# Designing a nanobody against 5-carboxymethyl-2-hydroxymuconate isomerase

The target, bacterial 5-carboxymethyl-2-hydroxymuconate isomerase: MPHIIVEYTDHLNVDIEKLTIELHHTLCHQPTVTAQAVKTRALPVKATVVGEGKDHDKMIHICLKLLPGRDDNLRKAMAQALCDTARKIAMDEHITISVETAELHAPSYIK

The starting nanobody, numbered sequentially along its chain: QVQLVESGGGLVQAGGSLRLSCAASGNNFRYPSYGWYRQTPGSQRELVATISLFDDSDAGNTNYVDSVKGRFTISGDNAKNTVYLQMSSLKPEDTAVYYCNLLFVYKGTNKLNDYWGQGTQVTVSS

Folding the sequences together gives this model.
Amino acid sequence: MPHIIVEYTDHLNVDIEKLTIELHHTLCHQPTVTAQAVKTRALPVKATVVGEGKDHDKMIHICLKLLPGRDDNLRKAMAQALCDTARKIAMDEHITISVETAELHAPSYIK
Amino acid sequence: QVQLVESGGGLVQAGGSLRLSCAASGNNFRYPSYGWYRQTPGSQRELVATISLFDDSDAGNTNYVDSVKGRFTISGDNAKNTVYLQMSSLKPEDTAVYYCNLLFVYKGTNKLNDYWGQGTQVTVSS
Repeated sequence: MPHIIVEYTDHLNVDIEKLTIELHHTLCHQPTVTAQAVKTRALPVKATVVGEGKDHDKMIHICLKLLPGRDDNLRKAMAQALCDTARKIAMDEHITISVETAELHAPSYIK
Repeated sequence: QVQLVESGGGLVQAGGSLRLSCAASGNNFRYPSYGWYRQTPGSQRELVATISLFDDSDAGNTNYVDSVKGRFTISGDNAKNTVYLQMSSLKPEDTAVYYCNLLFVYKGTNKLNDYWGQGTQVTVSS
């Protein structure tokens, strides 16, 4: 049951709906993913400080939450695919883009 | 109701080329993402290439699996609701049924739609 959670600097010059949908589709094409199970949302962050806090202090951070069972290579490939998609859509070197994976606690994950 | 029709498969000698087409019936696709997959008997379908076509642009965000990089090119024609897979330097291991997949959201909804074509056979002789 993958979850994609996007935190981004508010008022980016990026089409956030497009970003959200394209990340969703990117994950749906990955091995082991059931498309109907993916849930994706984007959250604006009003205040951000990135590195030294210069004029280009914008960010997009993506967390992919996954149930246990995938190995590190598959998790890395999924994170890389999401990062690649975000970089192509943002097309702005001054936006810091990062992706991580996190593991859902299967015994307590209720849906 | 969306239908996907693949065409362009056939028999070709190793080193040859083929161009597959996938035509989608319908409109108002928001952020369509097409995928070409292939399948051999006894195996699961595997991804080959994807293209995301957005805002009626033919330029798209493309991705390829490593085994086809440099040999296959995916492209789109939004005016025709069609995507193509140009296959070059074909090898016998490329022999498979090739399927088109379309993921999209209808304008005005958040519901994902997932459609598959019937497949087209590609056979590469040695």

All structures, and all judgments of whether a change strengthens, weakens or maintains binding, are computed rather than measured.

Candidate 1 makes the change N101D in the nanobody's CDR3, where the asparagine only grazes target H29. It is predicted to bind more weakly than the incumbent, the best design so far, which here is the starting sequence. No reliable pose emerges. Aspartate has nearly the shape of asparagine, so the added charge or the lost hydrogen-bond donor is the likely cause.

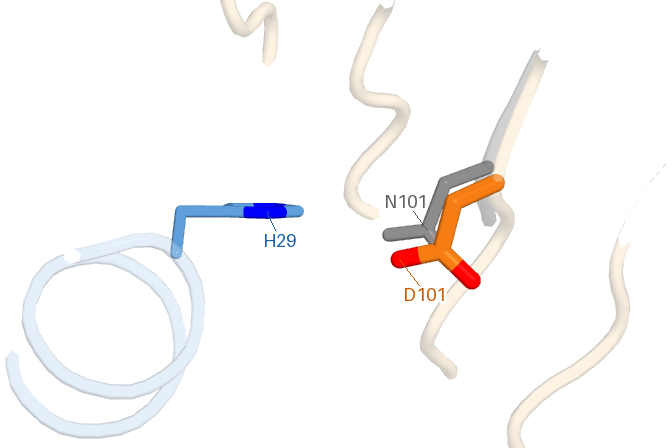
N101D beside target H29, with the old side chain in gray, the new one in orange and target residues in blue. The close-ups each come from a single predicted structure, whose polar contacts are dashed; the discussion ignores those that don't recur across predictions.

Candidate 2 combines Y31W/L103I/D114L. In CDR1, Y31 packs against target E17, K18 and I21, hydrogen-bonds to target D15, and bonds through its backbone to target H25. In CDR3, L103 rests on target H25 and H29, while D114 skims target A35 and Q36. The combination is expected to reduce affinity, and its pose is uncertain. A larger ring or a differently branched side chain may fit poorly, but the three effects cannot be separated.

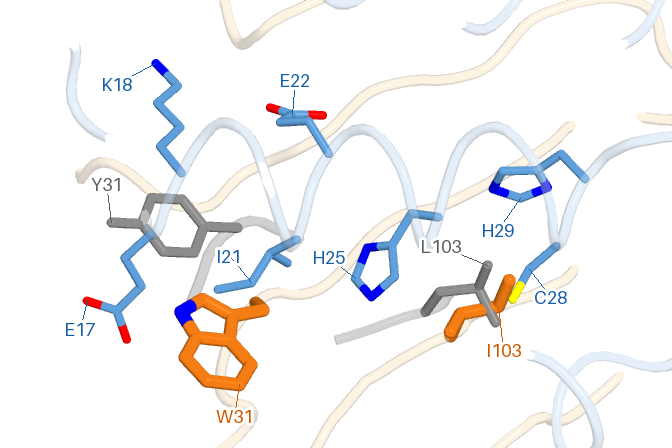
Y31W and L103I with target E17, K18, I21, E22, H25, C28 and H29.

Candidate 3 carries Y31F, removing the hydroxyl from the tyrosine that contacts target D15, E17, K18, I21 and H25. Predicted affinity is essentially unchanged, and the incumbent stays. F31 loses the bond to target D15 but preserves the packing and the backbone bond, suggesting that the ring matters more than its hydroxyl.

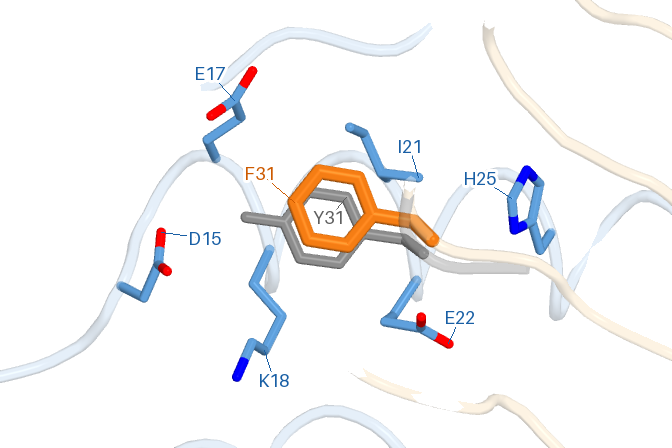
Y31F among target D15, E17, K18, I21, E22 and H25.

Candidate 4 introduces N101T, replacing the asparagine at the edge of target H29. This nanobody is predicted to bind much more weakly, and it cannot be placed with confidence. Threonine is neutral, so charge alone cannot account for the sensitivity of this position. The reach and bonding pattern of the asparagine amide may be what counts.

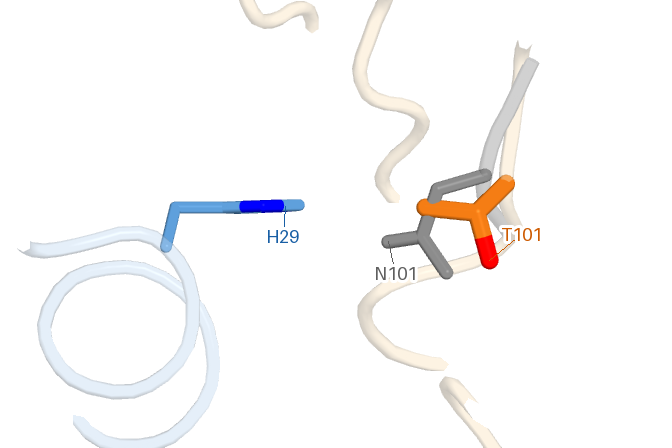
N101T near target H29, overlaid on the incumbent's pose.

Candidate 5 has D55S in CDR2, at a residue with no lasting target contact. Binding is expected to stay about the same, and the change is not kept. Serine also makes no steady contact, although the nanobody's L103 now touches target C28. Position 55 seems to contribute little directly.

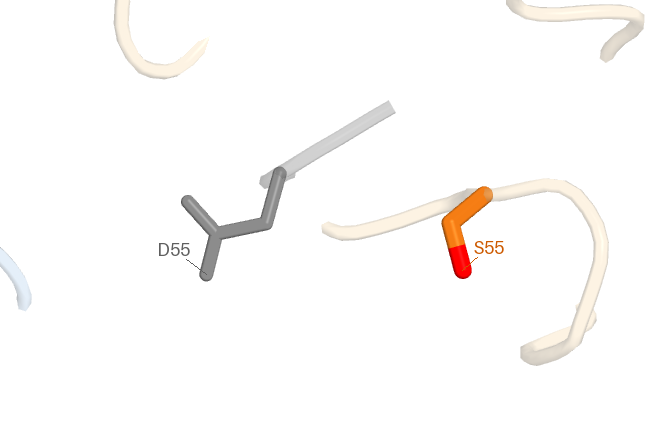
D55S, with the old binder overlaid on the new pose and no target residue near enough to draw.

Candidate 6 pairs Y31F/Y34M in CDR1. Y31 lies against target E17, K18 and I21, whereas Y34 has only a glancing contact with target H29. The pair is expected to reduce affinity and yields no dependable pose. Because Y31F alone is neutral, suspicion falls on Y34M, which may remove a ring that supports the binding loops.

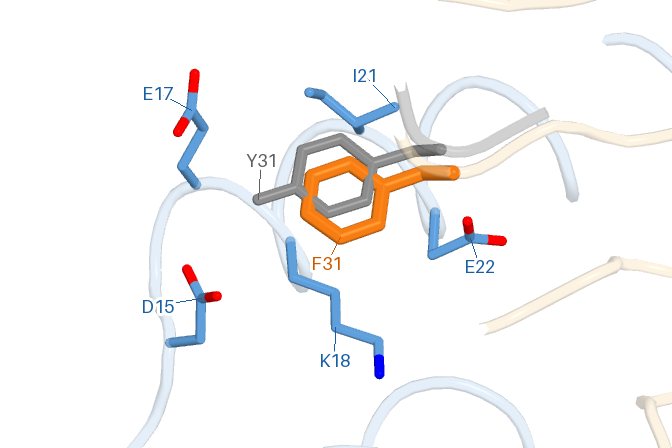
Y31F with target D15, E17, K18, I21 and E22.

Candidate 7 makes the change L112T in CDR3, where leucine packs against target H24 and A35. It is predicted to bind more tightly and becomes the incumbent. T112 hydrogen-bonds to target H24 and H25 and packs against the latter. Histidine rings offer polar nitrogens that leucine cannot engage, so a small side chain with a hydroxyl probably suits this patch better.

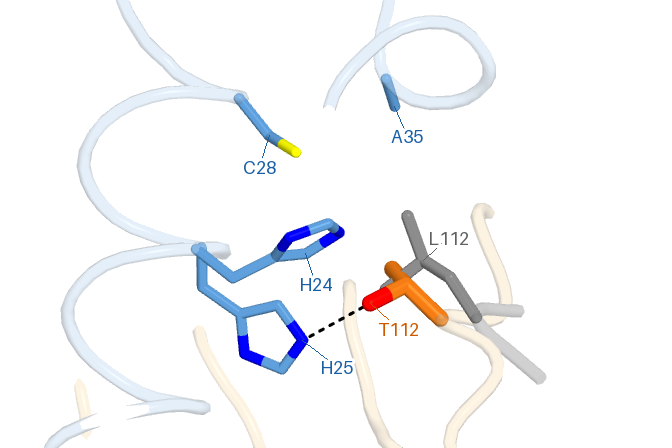
L112T with target H24, H25, C28 and A35.

Candidate 8 adds D58Q/L103F/F104L to the new incumbent. D58 in CDR2 brushes target K18, L103 sits on target H25 and H29, and F104 lightly touches target H25. Together the changes are expected to reduce affinity sharply, and no trustworthy pose results. Phenylalanine may be too bulky against the two histidines, though either of the other changes could be responsible.

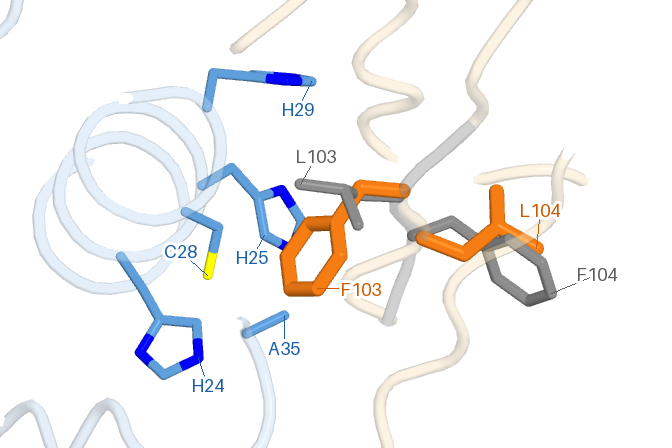
L103F and F104L overlaid on the incumbent's pose, with target H24, H25, C28, H29 and A35.

Candidate 9 carries S33T/V105Y. S33 in CDR1 packs against target H25 and hydrogen-bonds to target H29, while V105 in CDR3 contacts target I21. Much weaker binding is predicted. T33 bonds to target H25 instead, and Y105 still meets target I21. The nanobody's F54 also reaches target I21 and its K107 forms a salt bridge with target E17, but its Y31 loses the backbone bond to target H25. The two larger side chains may shift the nanobody at a cost that the new contacts do not repay.

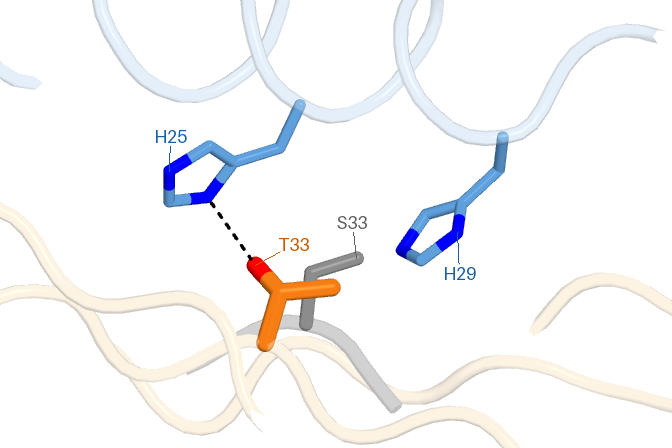
S33T beside target H25 and H29.

Candidate 10 combines D55P/N101G/L103I. D55 has no steady partner, N101 borders target H29, and L103 covers target H25 and H29. The set is expected to reduce affinity greatly and leaves the pose unresolved. Losing asparagine 101 is a plausible cause, given candidates 1 and 4, but proline could also distort CDR2, and isoleucine could pack differently.

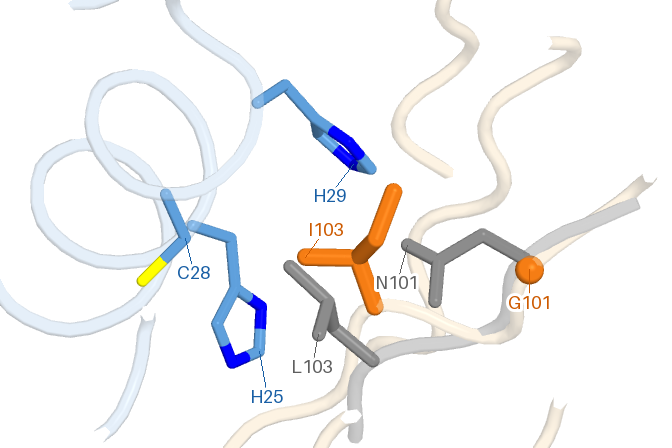
L103I and N101G overlaid on the incumbent's pose, with target H25, C28 and H29.

Candidate 11 introduces S33D/T50I/F54I. S33 contacts target H25 and H29. In CDR2, T50 lies against target H29, and F54 against target K18, E22 and I89. This variant is predicted to bind far more weakly, with no convincing placement on the target. Confining a charge at position 33 or losing the broad ring at 54 could each be costly, but no change is tested alone.

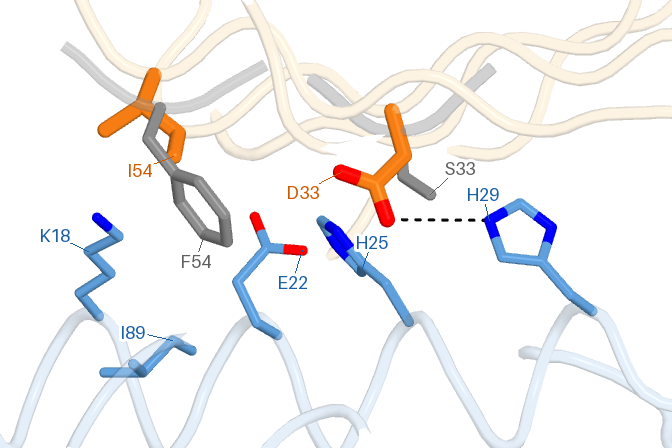
S33D and F54I with target K18, E22, H25, H29 and I89.

Candidate 12 has Y31F/S33A/D114E. In the incumbent, Y31 hydrogen-bonds to target E17 besides its packing and backbone bond, S33 contacts target H25 and bonds to target H29, and D114 grazes target A35 and Q36. The trio is expected to enhance affinity and is carried forward. F31 gives up the side-chain bond, extends its packing to target E22 and keeps the backbone bond. A33 rests on target H25, and E114 remains peripheral. Target H29 now bonds to the nanobody's N101, losing its bonds to residues 33 and 37 and its contact with binder L47. The nanobody's T112 also packs against target H24. The exchange of histidine partners may help, although no single change can be credited.

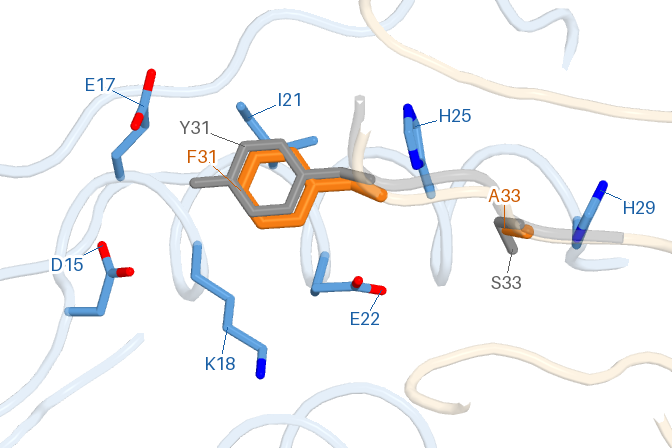
Y31F and S33A with target D15, E17, K18, I21, E22, H25 and H29.

Candidate 13 makes the changes T109S/N110R at two CDR3 positions that lack steady target contacts. Tighter binding is predicted, making this the incumbent. S109 stays clear of the target, and R110 only skims target E17 and I21. Elsewhere in the nanobody, L53 gains packing against target T85 and D58 forms a salt bridge with target K88, while T112 stops packing against target H24. The altered residues' own contacts do not explain the gain, which may come from a small shift in the pose.

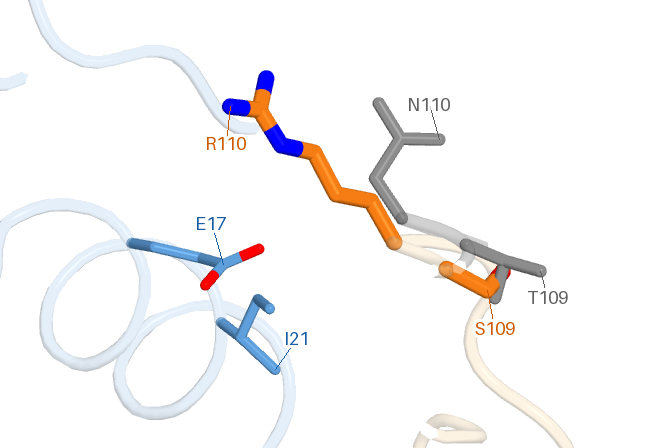
T109S and N110R near target E17 and I21.

Candidate 14 pairs D58Y/F104A, replacing the aspartate that bridges to target K88 and the phenylalanine that brushes target H25. It is predicted to bind more weakly. Y58 finds no stable partner, and A104 remains marginal. The nanobody's L53 leaves target T85, although its F31 and T112 gain packing against target E17 and H24, respectively. The lost charge pair is a likely cause, but removing the ring at 104 may contribute.

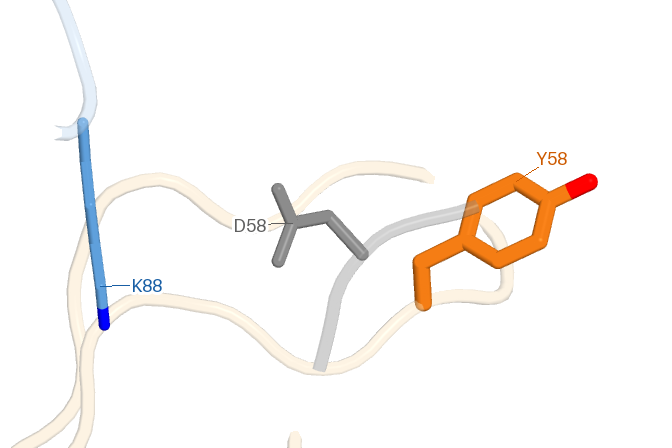
D58Y beside target K88.

Candidate 15 combines D58Y/N101D/F104A. Along with the salt bridge to target K88 and the light contact with target H25, this affects the hydrogen bond from N101 to target H29. A large reduction in affinity is expected, and no pose is well supported. Only N101D distinguishes this from candidate 14, which again suggests that aspartate cannot stand in for the neutral amide.

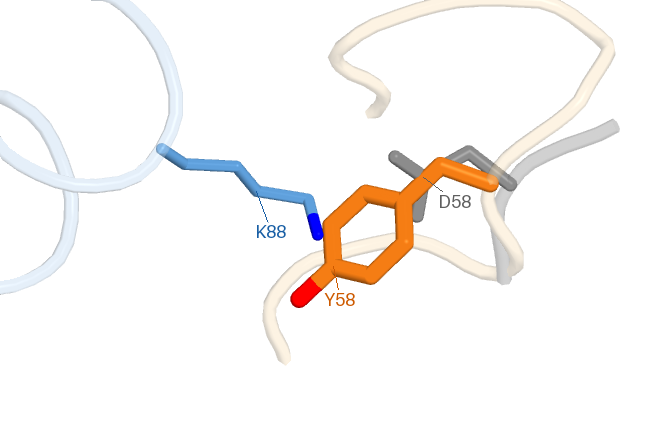
D58Y near target K88, overlaid on the incumbent's pose.

Candidate 16 carries Y34I, at the CDR1 tyrosine that scarcely meets target H29. The change is expected to reduce affinity markedly, and the pose becomes unreliable. So slight a contact does not explain the loss. As with methionine in candidate 6, an aliphatic side chain may fail to provide the structural support of the ring.

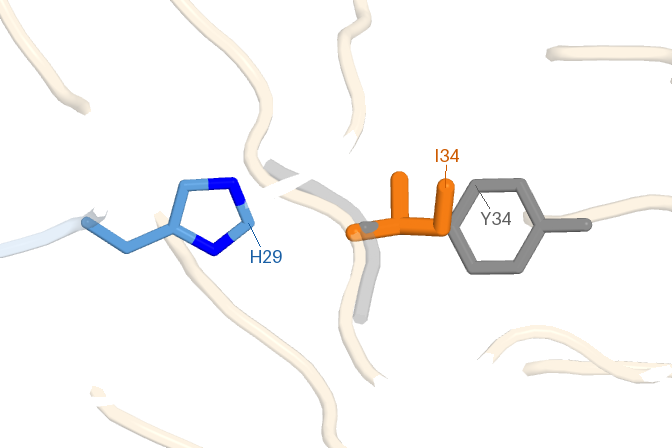
Y34I near target H29, overlaid on the incumbent's pose.

Candidate 17 introduces G35Q at a CDR1 glycine just within reach of target H29. It is predicted to bind much more weakly and has no credible pose. Glycine has no side chain, so glutamine may fill space that the target histidine or neighboring nanobody residues need.

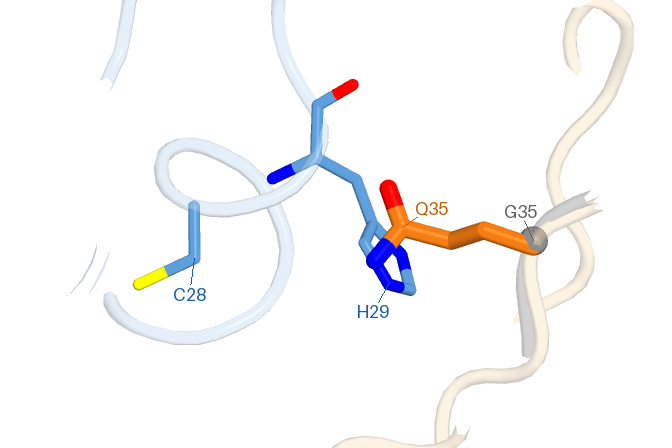
G35Q overlaid on the incumbent's pose, with target C28 and H29.

The best design overall is candidate 13, which accumulates Y31F/S33A/T109S/N110R/L112T/D114E. It is predicted to bind much more tightly than the starting nanobody, and its modelled interface carries moderate confidence.

Its sequence: QVQLVESGGGLVQAGGSLRLSCAASGNNFRFPAYGWYRQTPGSQRELVATISLFDDSDAGNTNYVDSVKGRFTISGDNAKNTVYLQMSSLKPEDTAVYYCNLLFVYKGSRKTNEYWGQGTQVTVSS

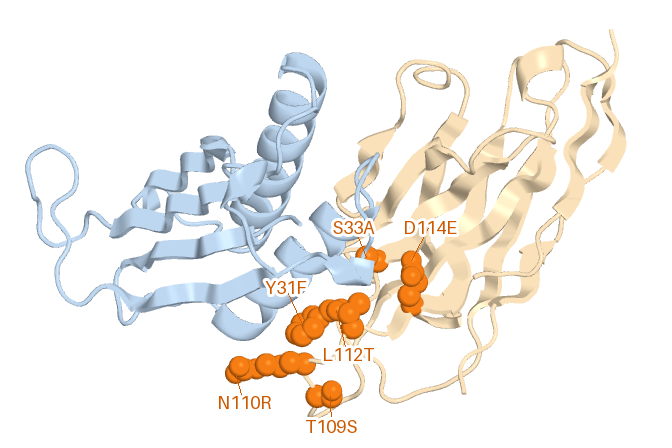
The final complex, with the target in pale blue, the nanobody in pale orange and side chains that differ from the start as orange spheres.

The predictions favor a binder that fits closely around target H25 and H29. On the nanobody, this means a small residue such as alanine at 33, leucine at 103 across both histidines, and Y37 and T50 against target H29. Neutral polar groups supply the hydrogen bonds, from asparagine 101 to target H29 and from threonine 112 to target H25.

Along the same target helix, the models favor a phenyl ring at binder position 31 against target K18, I21 and E22, with its backbone bonded to target H25 and no need for a hydroxyl. Binder V105 adds packing on target I21, and binder L53 spans target E22, T85, K88 and I89. Binder N61 bonds to target T85, and complementary charges flank the site, binder R30 with target E17 and binder D58 with target K88.

The predictions argue against replacing the nanobody's N101, Y34 or G35, however modest their contacts look. Added bulk at binder positions 33, 103 or 105, a charge at 33 and loss of the charge at 58 also appear unfavorable, though these are seen only alongside other changes.